# Redesigning a minibinder against a Weissella confusa glycosyltransferase

The target is a glycosyltransferase family 32 protein from Weissella confusa.

Target sequence: MIPNRIFYTWFGGAPLPQTVKENIETWRKFQPGFDIIEINESNFDVSGYRFSQAAYDAKAWAFVSDVARIHIVNQNGGIYFDTDVKLIRPLTADILGSDSFWGLENSNMINPGLGFGSSAGNVHLEKILAVYNEIDYVRGQEHTFSIPRLVTSHFKEAGLHFRNKNQVLEDGTLILKTAYLAPYHYWGGGRITKDTIAVHQYDASWTALNFTKKQKLNFWIKYYLPWIYDLKLRFLG

Starting minibinder: MTVDELVAEFASDDELDEGFYLARLIYRYDGPHRTALELLREYASAPNPRLYAIGFARIAERRGELTEETLEIVRRVLERE

A model of the two together, with the target as the first chain:
């Protein structure tokens, strides 16, 4: 059972932006009675992992947060949201009653930043943390150890299918399709549906990031025709 | 040369897709603490500068923070290939 706690991480000491405060108010609104707890230098031991210490020294706050979110939820149980998550509906009883839940950002990608929750001492969290004990943060190499890559790789070994659909793994872990926590695509498009609980705010101008038509097509294929992407992986790998 | 023209040069590279995604993700967490130009400078002198630096240049452009320094850094990163 997931305890009634929501964690977010905030390293580096800058004041919380107003937009972050507004997002946190949506958590209070839709999850009344939950504790909302900031994780920062005062309550997370950055030196407890070489990875987080190296990221902290480099002022790579996103990567300090990657370790901290997994560590704190493993230690205490609860839910984690990135500070740019806006809730629009309560989490469902099935989600809160699970041992753990995770959200898809595409058919082949879990992103813990969208939100995830777990009981304390969960084996998946322990295995993900063990990976962080074996790697170092290196600026310019983030594509090799981004948290979506590490977590998705772990869950593939634990029975995740690369398909955009709700899945229940053999141990009861819930994997939520993109409509739940990532209704808008980071490459543009998407929509809120009746299933949507949260919006991960990529900024309304993610499409203005000017992904090319070819890049958008590749993301579209990974989302709608994942079996083509599976063939590429088998061919290359 | 504009940032748009520079991005178009990399349209077919799957690693650039991941790099642009990561630049946005990094900026979402680090932007309250540091500017996109500061991040661009750091990543331009790190390994794989094409993968990350151009994304931060795009973010600087969108925020109205694009400077001649920004364009010069991006040109230099691209010309190293």
């Amino acid at each position: 059972m997931i305890p009634n706690r929501i964690f977010y991480t905030w390293f580096g000491g800058a004041p919380l932006p107003q937009t972050v405060k507004e997002n946190i108010e949506t958590w209070r609104k839709f999850q009344p009675g939950f504790d909302i707890i900031e994780i920062n230098e005062s309550n997370f031991d950055v030196s407890g992992y070489r990875f987080s210490q190296a990221a902290y020294d480099a002022k790579a706050w996103a990567f300090v947060s990657d370790v901290a979110r997994i560590h704190i939820v493993n230690q205490n149980g609860g839910i984690y949201f990135d500070t740019d998550v806006k809730l629009i509906r309560p989490l469902t009883a099935d989600i809160l009653g699970s041992d753990s839940f995770w959200g898809l950002e595409n058919s082949n990608m879990i992103n813990p930043g969208l939100g995830f929750g777990s009981s304390a001492g969960n084996v998946h969290l322990e295995k993900i943390l063990a990976v962080y004990n074996e790697i170092d943060y290196v600026r310019g190499q983030e594509h090799t150890f981004s948290i979506p890559r590490l977590v998705t790789s772990h869950f593939k070994e634990a029975g995740l299918h690369f398909r955009n659909k709700n899945q229940v793994l053999e141990d009861g872990t819930l994997i939520l399709k993109t409509a739940y926590l990532a209704p808008y695509h980071y490459w543009g498009g998407g929509r809120i549906t009746k299933d949507t609980i949260a919006v991960h705010q990529y900024d309304a101008s993610w499409t203005a990031l000017n992904f090319t038509k070819k890049q958008k097509l590749n993301f579209w294929i990974k989302y709608y025709l994942p079996w083509i992407y599976d063939l590429k992986l088998r061919f290359l790998g | 040369m504009t940032v748009d023209e520079l991005v178009a040069e990399f349209a077919s590279d799957d690693e650039l897709d991941e790099g642009f995604y990561l630049a946005r993700l990094i900026y979402r967490y680090d932007g309250p603490h540091r500017t996109a130009l500061e991040l661009l400078r750091e990543y331009a002198s790190a390994p794989n500068p094409r993968l990350y630096a151009i994304g931060f240049a795009r973010i600087a452009e969108r925020r109205g923070e694009l400077t001649e320094e920004t364009l010069e850094i991006v040109r230099r990163v691209l010309e190293r290939e």

All structures and effects described here are computed, not measured, with each effect drawn from a comparison of predicted interfaces.

Trial 1. The binder edits Y43→L/L51→Y are predicted to weaken binding. In helix 3, Y43 lies against target R139, G140 and E142 and hydrogen-bonds to E142, whereas leucine has no hydroxyl and reaches only R139. Y51 touches target H143 just as L51 does, so the loss at position 43 is the likelier cause. The starting design remains the reference, the best design so far.

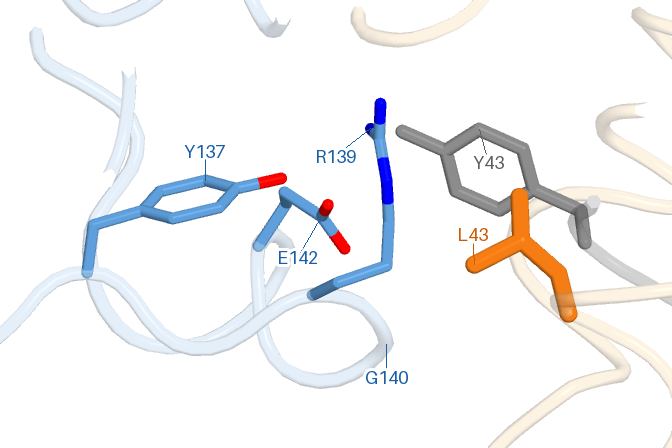
Y43→L near target R139, G140 and E142, with the old side chain in gray, the new one in orange and target residues in blue. In every panel, a dashed line is a polar contact in that particular model; a bond that most other predictions lack is treated as absent in the text.

Trial 2. For L25→E/E42→L, the predicted effect is positive. L42 gives up a salt bridge to target R139 but still rests against it, plausibly along the arginine's hydrocarbon stretch. In helix 2, L25 has no steady contact, and E25 puts a negative charge near the equally negative target D82. These contacts do not explain the gain. Both edits enter the reference.

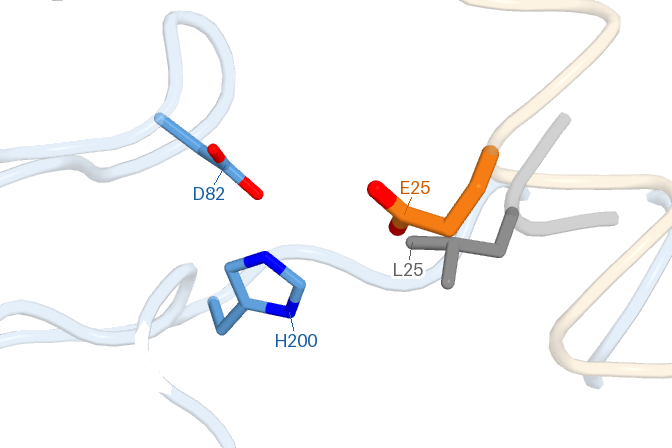
L25→E beside target D82 and H200.

Trial 3. H33→M/P47→H/Y52→N is predicted to diminish binding sharply, and the model cannot place the variant reliably. In the reference, H33 sits against target G12, A14 and W61, while Y52 in helix 4 hydrogen-bonds to target E142 and H143. Losing either ring could matter, and loop residue P47 only grazes the target. The reference stands.

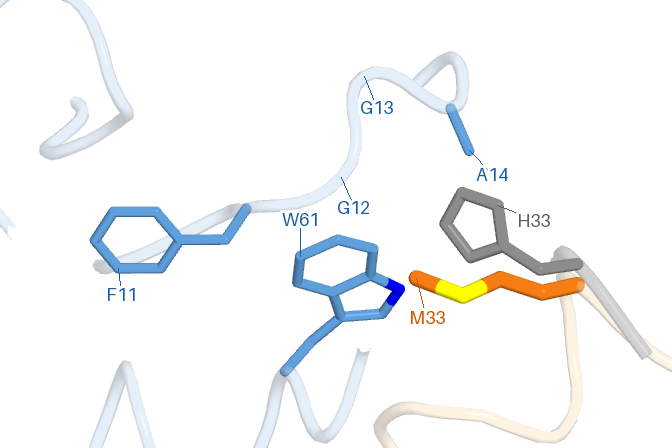
H33→M, overlaid on the reference pose, near target F11, G12, A14 and W61.

Trial 4. With D13→S/R24→Y/Y52→L, the predicted effect is strongly negative, and the binder's position is again uncertain. The edits replace an aspartate bonded to target N218, an arginine lying against target Y202 and W206, and the tyrosine at target E142 and H143. With three sites disturbed, none can be singled out. The edits are dropped.

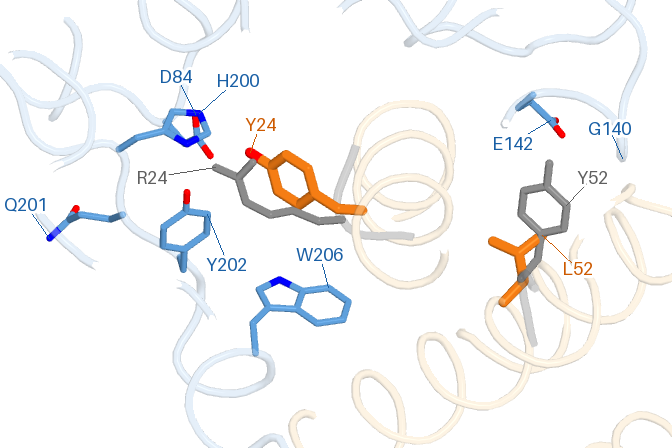
R24→Y and Y52→L, overlaid on the reference pose, with target Y202, W206, G140 and E142.

Trial 5. A46→E/E68→D leaves predicted binding about the same. The longer E46 touches target G140 as well as R139 but forms no salt bridge, and binder N48 loses its hydrogen bond to the G140 backbone. Position 68, in helix 5, has no steady contact either way. The reference is retained.

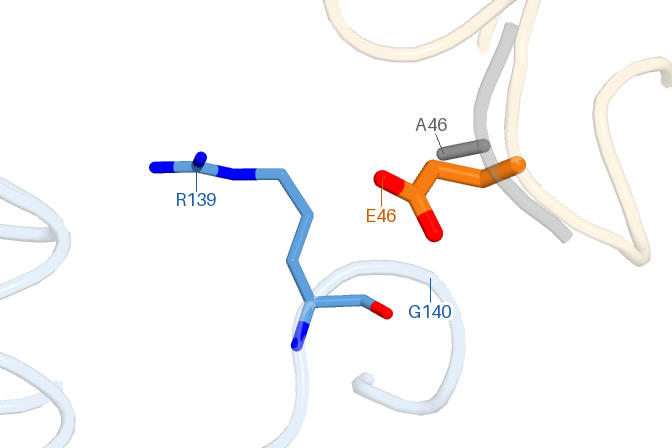
A46→E next to target R139 and G140.

Trial 6. A23→D/H33→R/L42→M is predicted to weaken binding greatly. The binder shifts, and R33 keeps none of the histidine's contacts with target G12, A14 and W61, suggesting that a compact ring fits there better than a long, charged chain. D23 also sets a charge against the largely nonpolar target W206, while M42 still touches target R139. Nothing is carried forward.

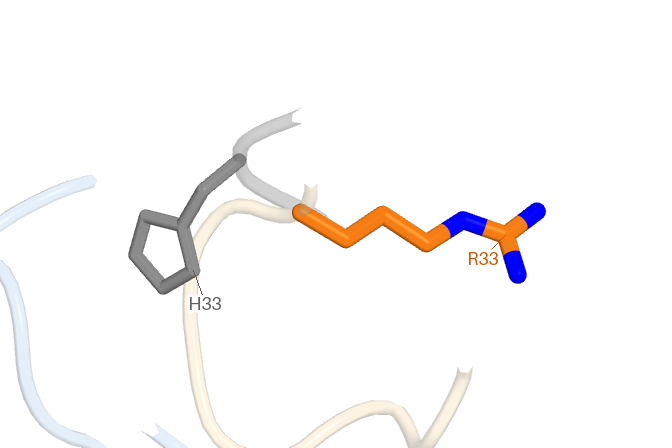
H33→R with the earlier binder overlaid on the new pose and no target residue near enough to draw.

Trial 7. D17→E/L22→I/R41→K is predicted to boost binding. In helix 2, D17 hydrogen-bonds to target Y186 and touches F219. Glutamate, one carbon longer, keeps both contacts and adds a hydrogen bond to target Y223 and a salt bridge to K222. That reach is the likeliest benefit, since I22 meets target E142 and H143 as leucine does and position 41 makes no steady contact. This variant becomes the reference.

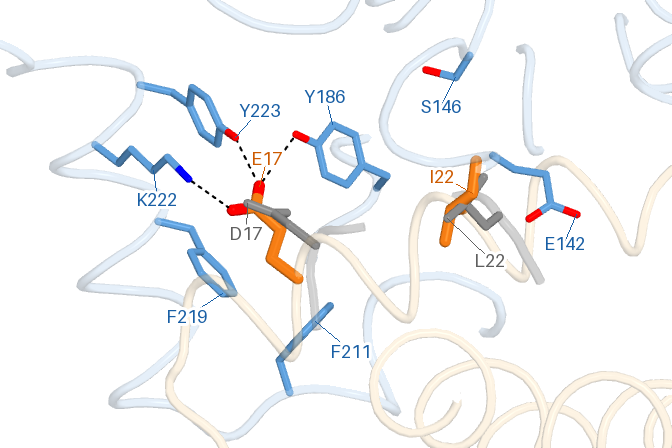
D17→E and L22→I among target Y186, F219, K222, Y223 and E142.

Trial 8. The predicted effect of R28→A/D30→V/P47→L is strongly negative, with no dependable placement of the binder. In the reference, R28 forms salt bridges with target D82 and D84, and D30 hydrogen-bonds to the backbone of target W61. Alanine and valine side chains can do neither, which probably costs more than replacing the peripheral proline. The reference holds.

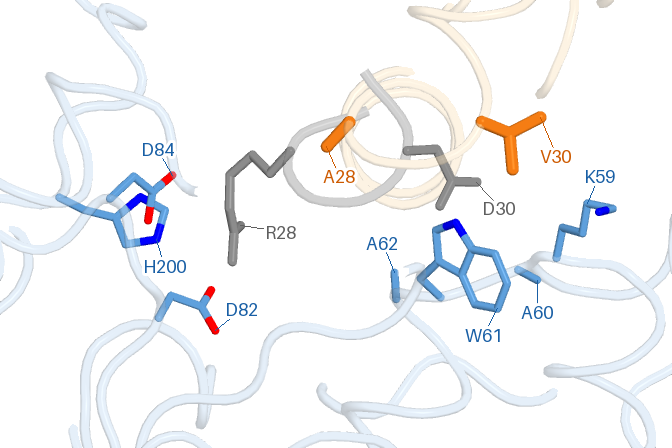
R28→A and D30→V near target D82, D84 and W61.

Trial 9. D14→E/E18→F/L42→E is predicted to diminish binding substantially. D14 pairs with target K222 and hydrogen-bonds to Y229, but E14 holds neither, so extra length does not always help. F18 gains contact with target E142 and H143, and E42 restores the salt bridge to target R139, evidently without rescuing the design. All three edits are discarded.

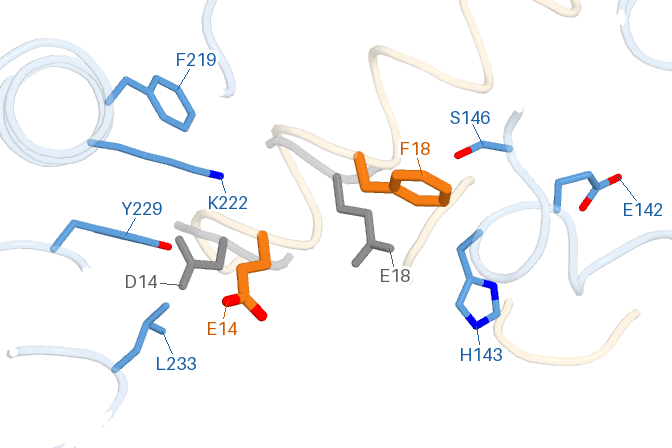
E18→F and D14→E with target E142, H143, K222 and Y229.

Trial 10. E17→D/L42→E/T70→I has a large negative predicted effect. The shorter D17 finds target N218 but loses Y186, Y223 and K222, and binder D14 also lets go of K222. E42 again bridges to target R139, and position 70 has no steady contact. The result supports E17 and L42 together without separating them, and both stay in the reference.

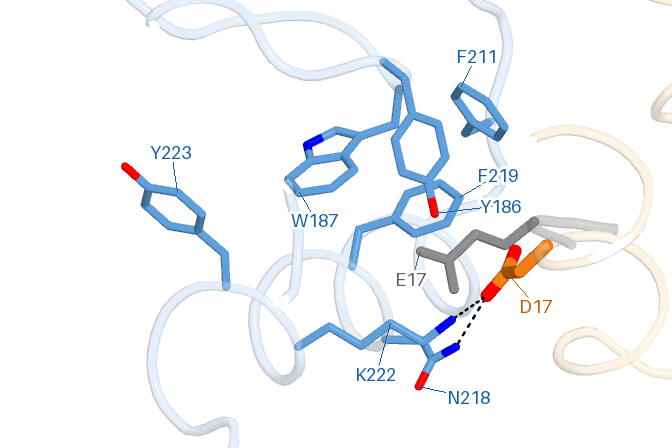
E17→D near target Y186, N218, F219, K222 and Y223.

Trial 11. L16→F/I22→V/R28→L is predicted to weaken binding markedly. F16 gains contact with target Q215, and V22 still meets target E142 and H143. L28 lies against target D82 and D84 but cannot form salt bridges. Covering two carboxylates without balancing their charge is a plausible cause, consistent with the alanine variant in trial 8. The reference is unchanged.

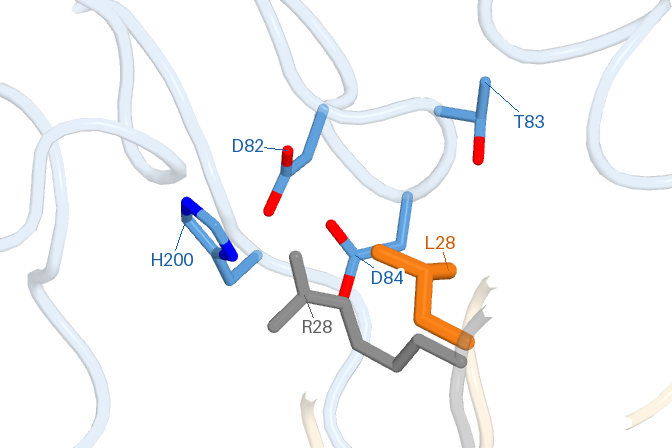
R28→L beside target D82, D84 and H200.

Trial 12. For Y27→I/L42→F/Y43→H, the predicted effect is strongly negative, and the model settles on no trustworthy arrangement. In the reference, Y27 rests on target W206, and Y43 hydrogen-bonds to target R139 and E142. The shorter replacements may fall short of these partners, or F42 may crowd R139, but these remain guesses. None is kept.

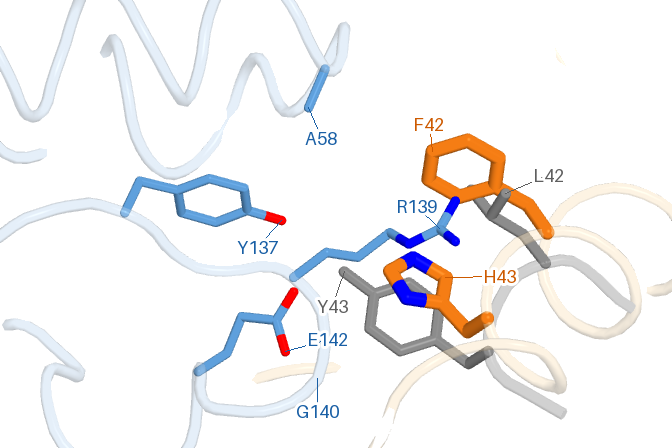
Y43→H and L42→F near target Y137, R139, G140 and E142.

Trial 13. E25→D/L42→I/R58→L makes little difference to predicted binding. D25 withdraws from the like charge of target E105 and only brushes A62, N111 and P148. I42 preserves the contact with target R139, while L58 gives up a hydrogen bond to the backbone of target N210. These positions seem tolerant, though gains and losses could cancel. The reference stays.

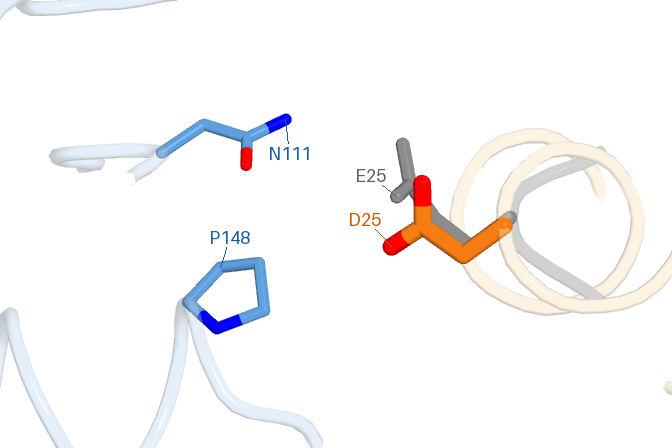
E25→D near target N111 and P148.

Trial 14. With Y29→K/Y52→E, the predicted effect is roughly neutral. K29 surrenders much of the tyrosine's packing but hydrogen-bonds to target T9 and Y80 and forms a salt bridge with D82, albeit close to the positive R69. E52 keeps hydrogen bonds to the backbone of target E142 and H143, yet brings a like charge near E142. One edit may offset the other, and neither is adopted here.

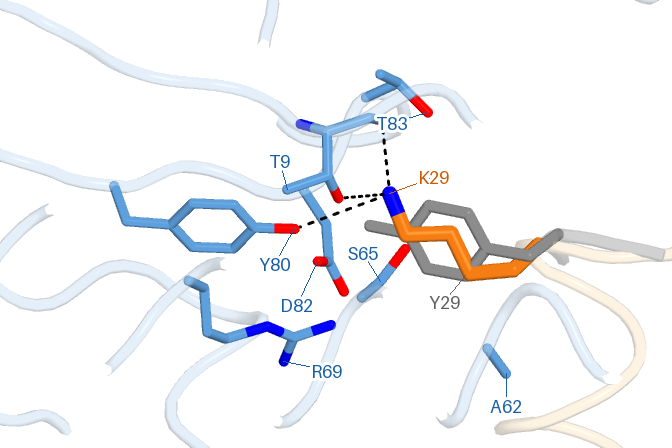
Y29→K among target T9, A62, R69, Y80 and D82.

Trial 15. I22→T/Y52→Q/R62→N is predicted to diminish binding greatly. The smaller, polar T22 loses target H143, and Q52 also drops its hydrogen bonds to that residue. N62, in helix 4, trades packing on target W206 for hydrogen bonds to the backbone of S205 and T207. Weaker coverage of H143 and W206 may outweigh those new bonds. The reference is kept.

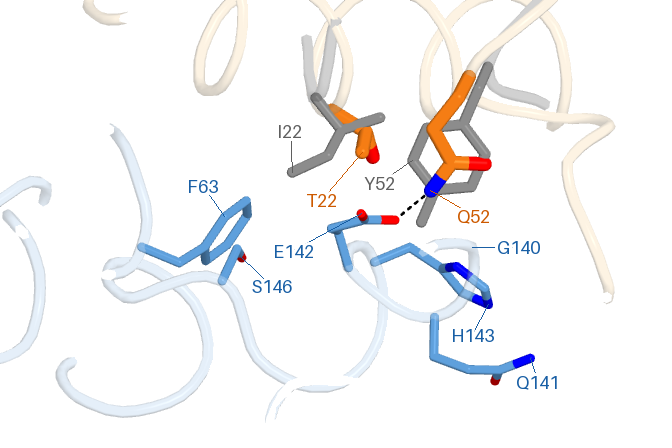
Y52→Q and I22→T near target F63, G140, E142 and H143.

Trial 16. The predicted effect of I22→L/R34→Q is negative. L22 touches target H143 but no longer E142, and Q34 loses the loop's hydrogen bond to the backbone of target K59. Removing the positive charge near target R139 apparently fails to compensate. Either edit could be responsible, so the reference retains I22 and R34.

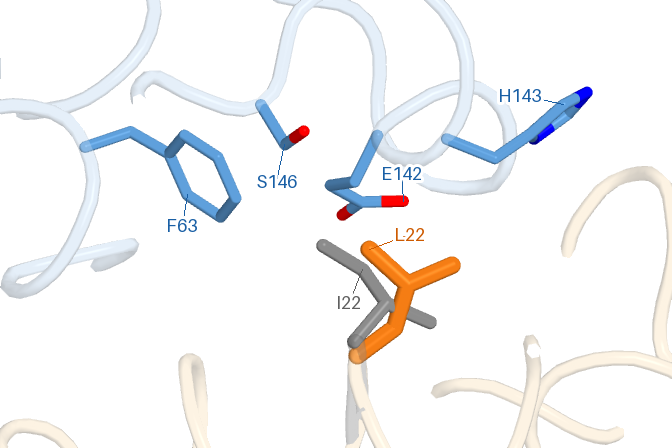
I22→L beside target F63, E142 and H143.

Trial 17. R28→K/Y29→K/Y52→L is predicted to strengthen binding. K28 preserves the salt bridges to target D82 and D84 and adds a hydrogen bond to H200. K29 again engages target T9, Y80 and D82, so two lysines now serve this acidic patch. L52 only rests against target E142, showing that the tyrosine's hydrogen bonds are dispensable in this combination. Compared with trial 14, the gain could come from K28, from avoiding a negative charge at 52, or both. All three edits join the reference.

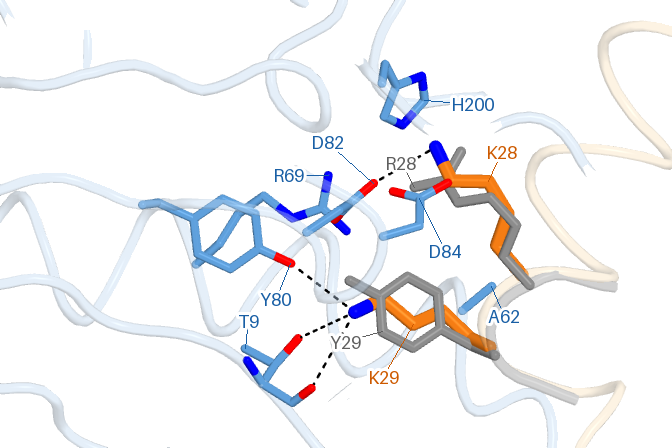
Y29→K and R28→K with target T9, Y80, D82, D84 and H200.

Trial 18. E17→D/R24→K/L51→G is predicted to weaken binding. D17 keeps only target F219, once more losing Y186, K222 and Y223. K24 retains the salt bridge to target E105 but loses the hydrogen bond to Y202, and G51 has no side chain to cover target H143. Each loss may contribute, and the reference stands.

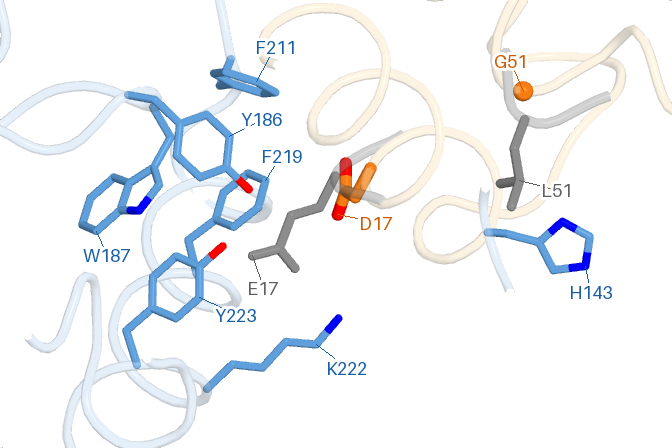
E17→D and L51→G with target Y186, F219, K222, Y223 and H143.

The best design is that of trial 17, carrying D17→E/L22→I/L25→E/R28→K/Y29→K/R41→K/E42→L/Y52→L. Its interface is modelled with confidence, and it is predicted to bind far better than the starting design.

Final sequence: MTVDELVAEFASDDELEEGFYIAREIYKKDGPHRTALELLKLYASAPNPRLLAIGFARIAERRGELTEETLEIVRRVLERE

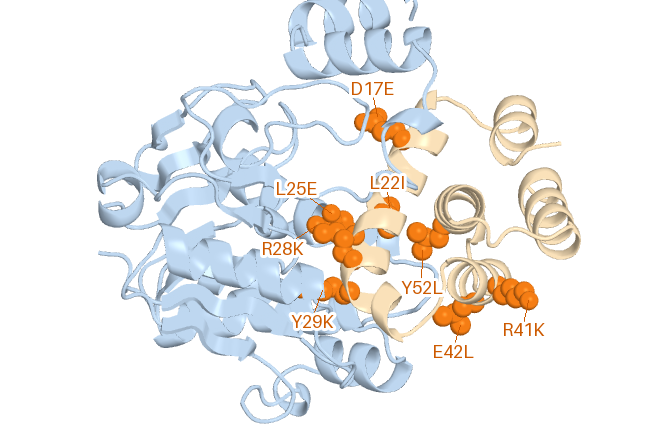
The final complex, with the target in pale blue, the binder in pale orange and side chains that differ from the start as orange spheres.

The predictions favor a binder whose helix 2 carries most of the interface, although no edit was tested alone. At one end, they favor aspartate at 14 and glutamate at 17, both pairing with target K222, with the glutamate also reaching Y186 and Y223. Further along, they favor a positive side chain at 28 for target D82 and D84, lysine at 29 alongside it, aspartate at 30 for the W61 backbone, and histidine at 33 against G12, A14 and W61.

Around target R139, E142 and H143, the favored binder has aliphatic side chains at 22, 42, 51 and 52, with tyrosine at 43 supplying a hydrogen bond. Binder F20, R24, Y27 and R62 cover target W206. The predictions argue against shortening E17, making position 28 nonpolar, or replacing H33 or Y43. They also caution against choosing by salt bridges alone, since the designs favored here do without the one between binder position 42 and target R139.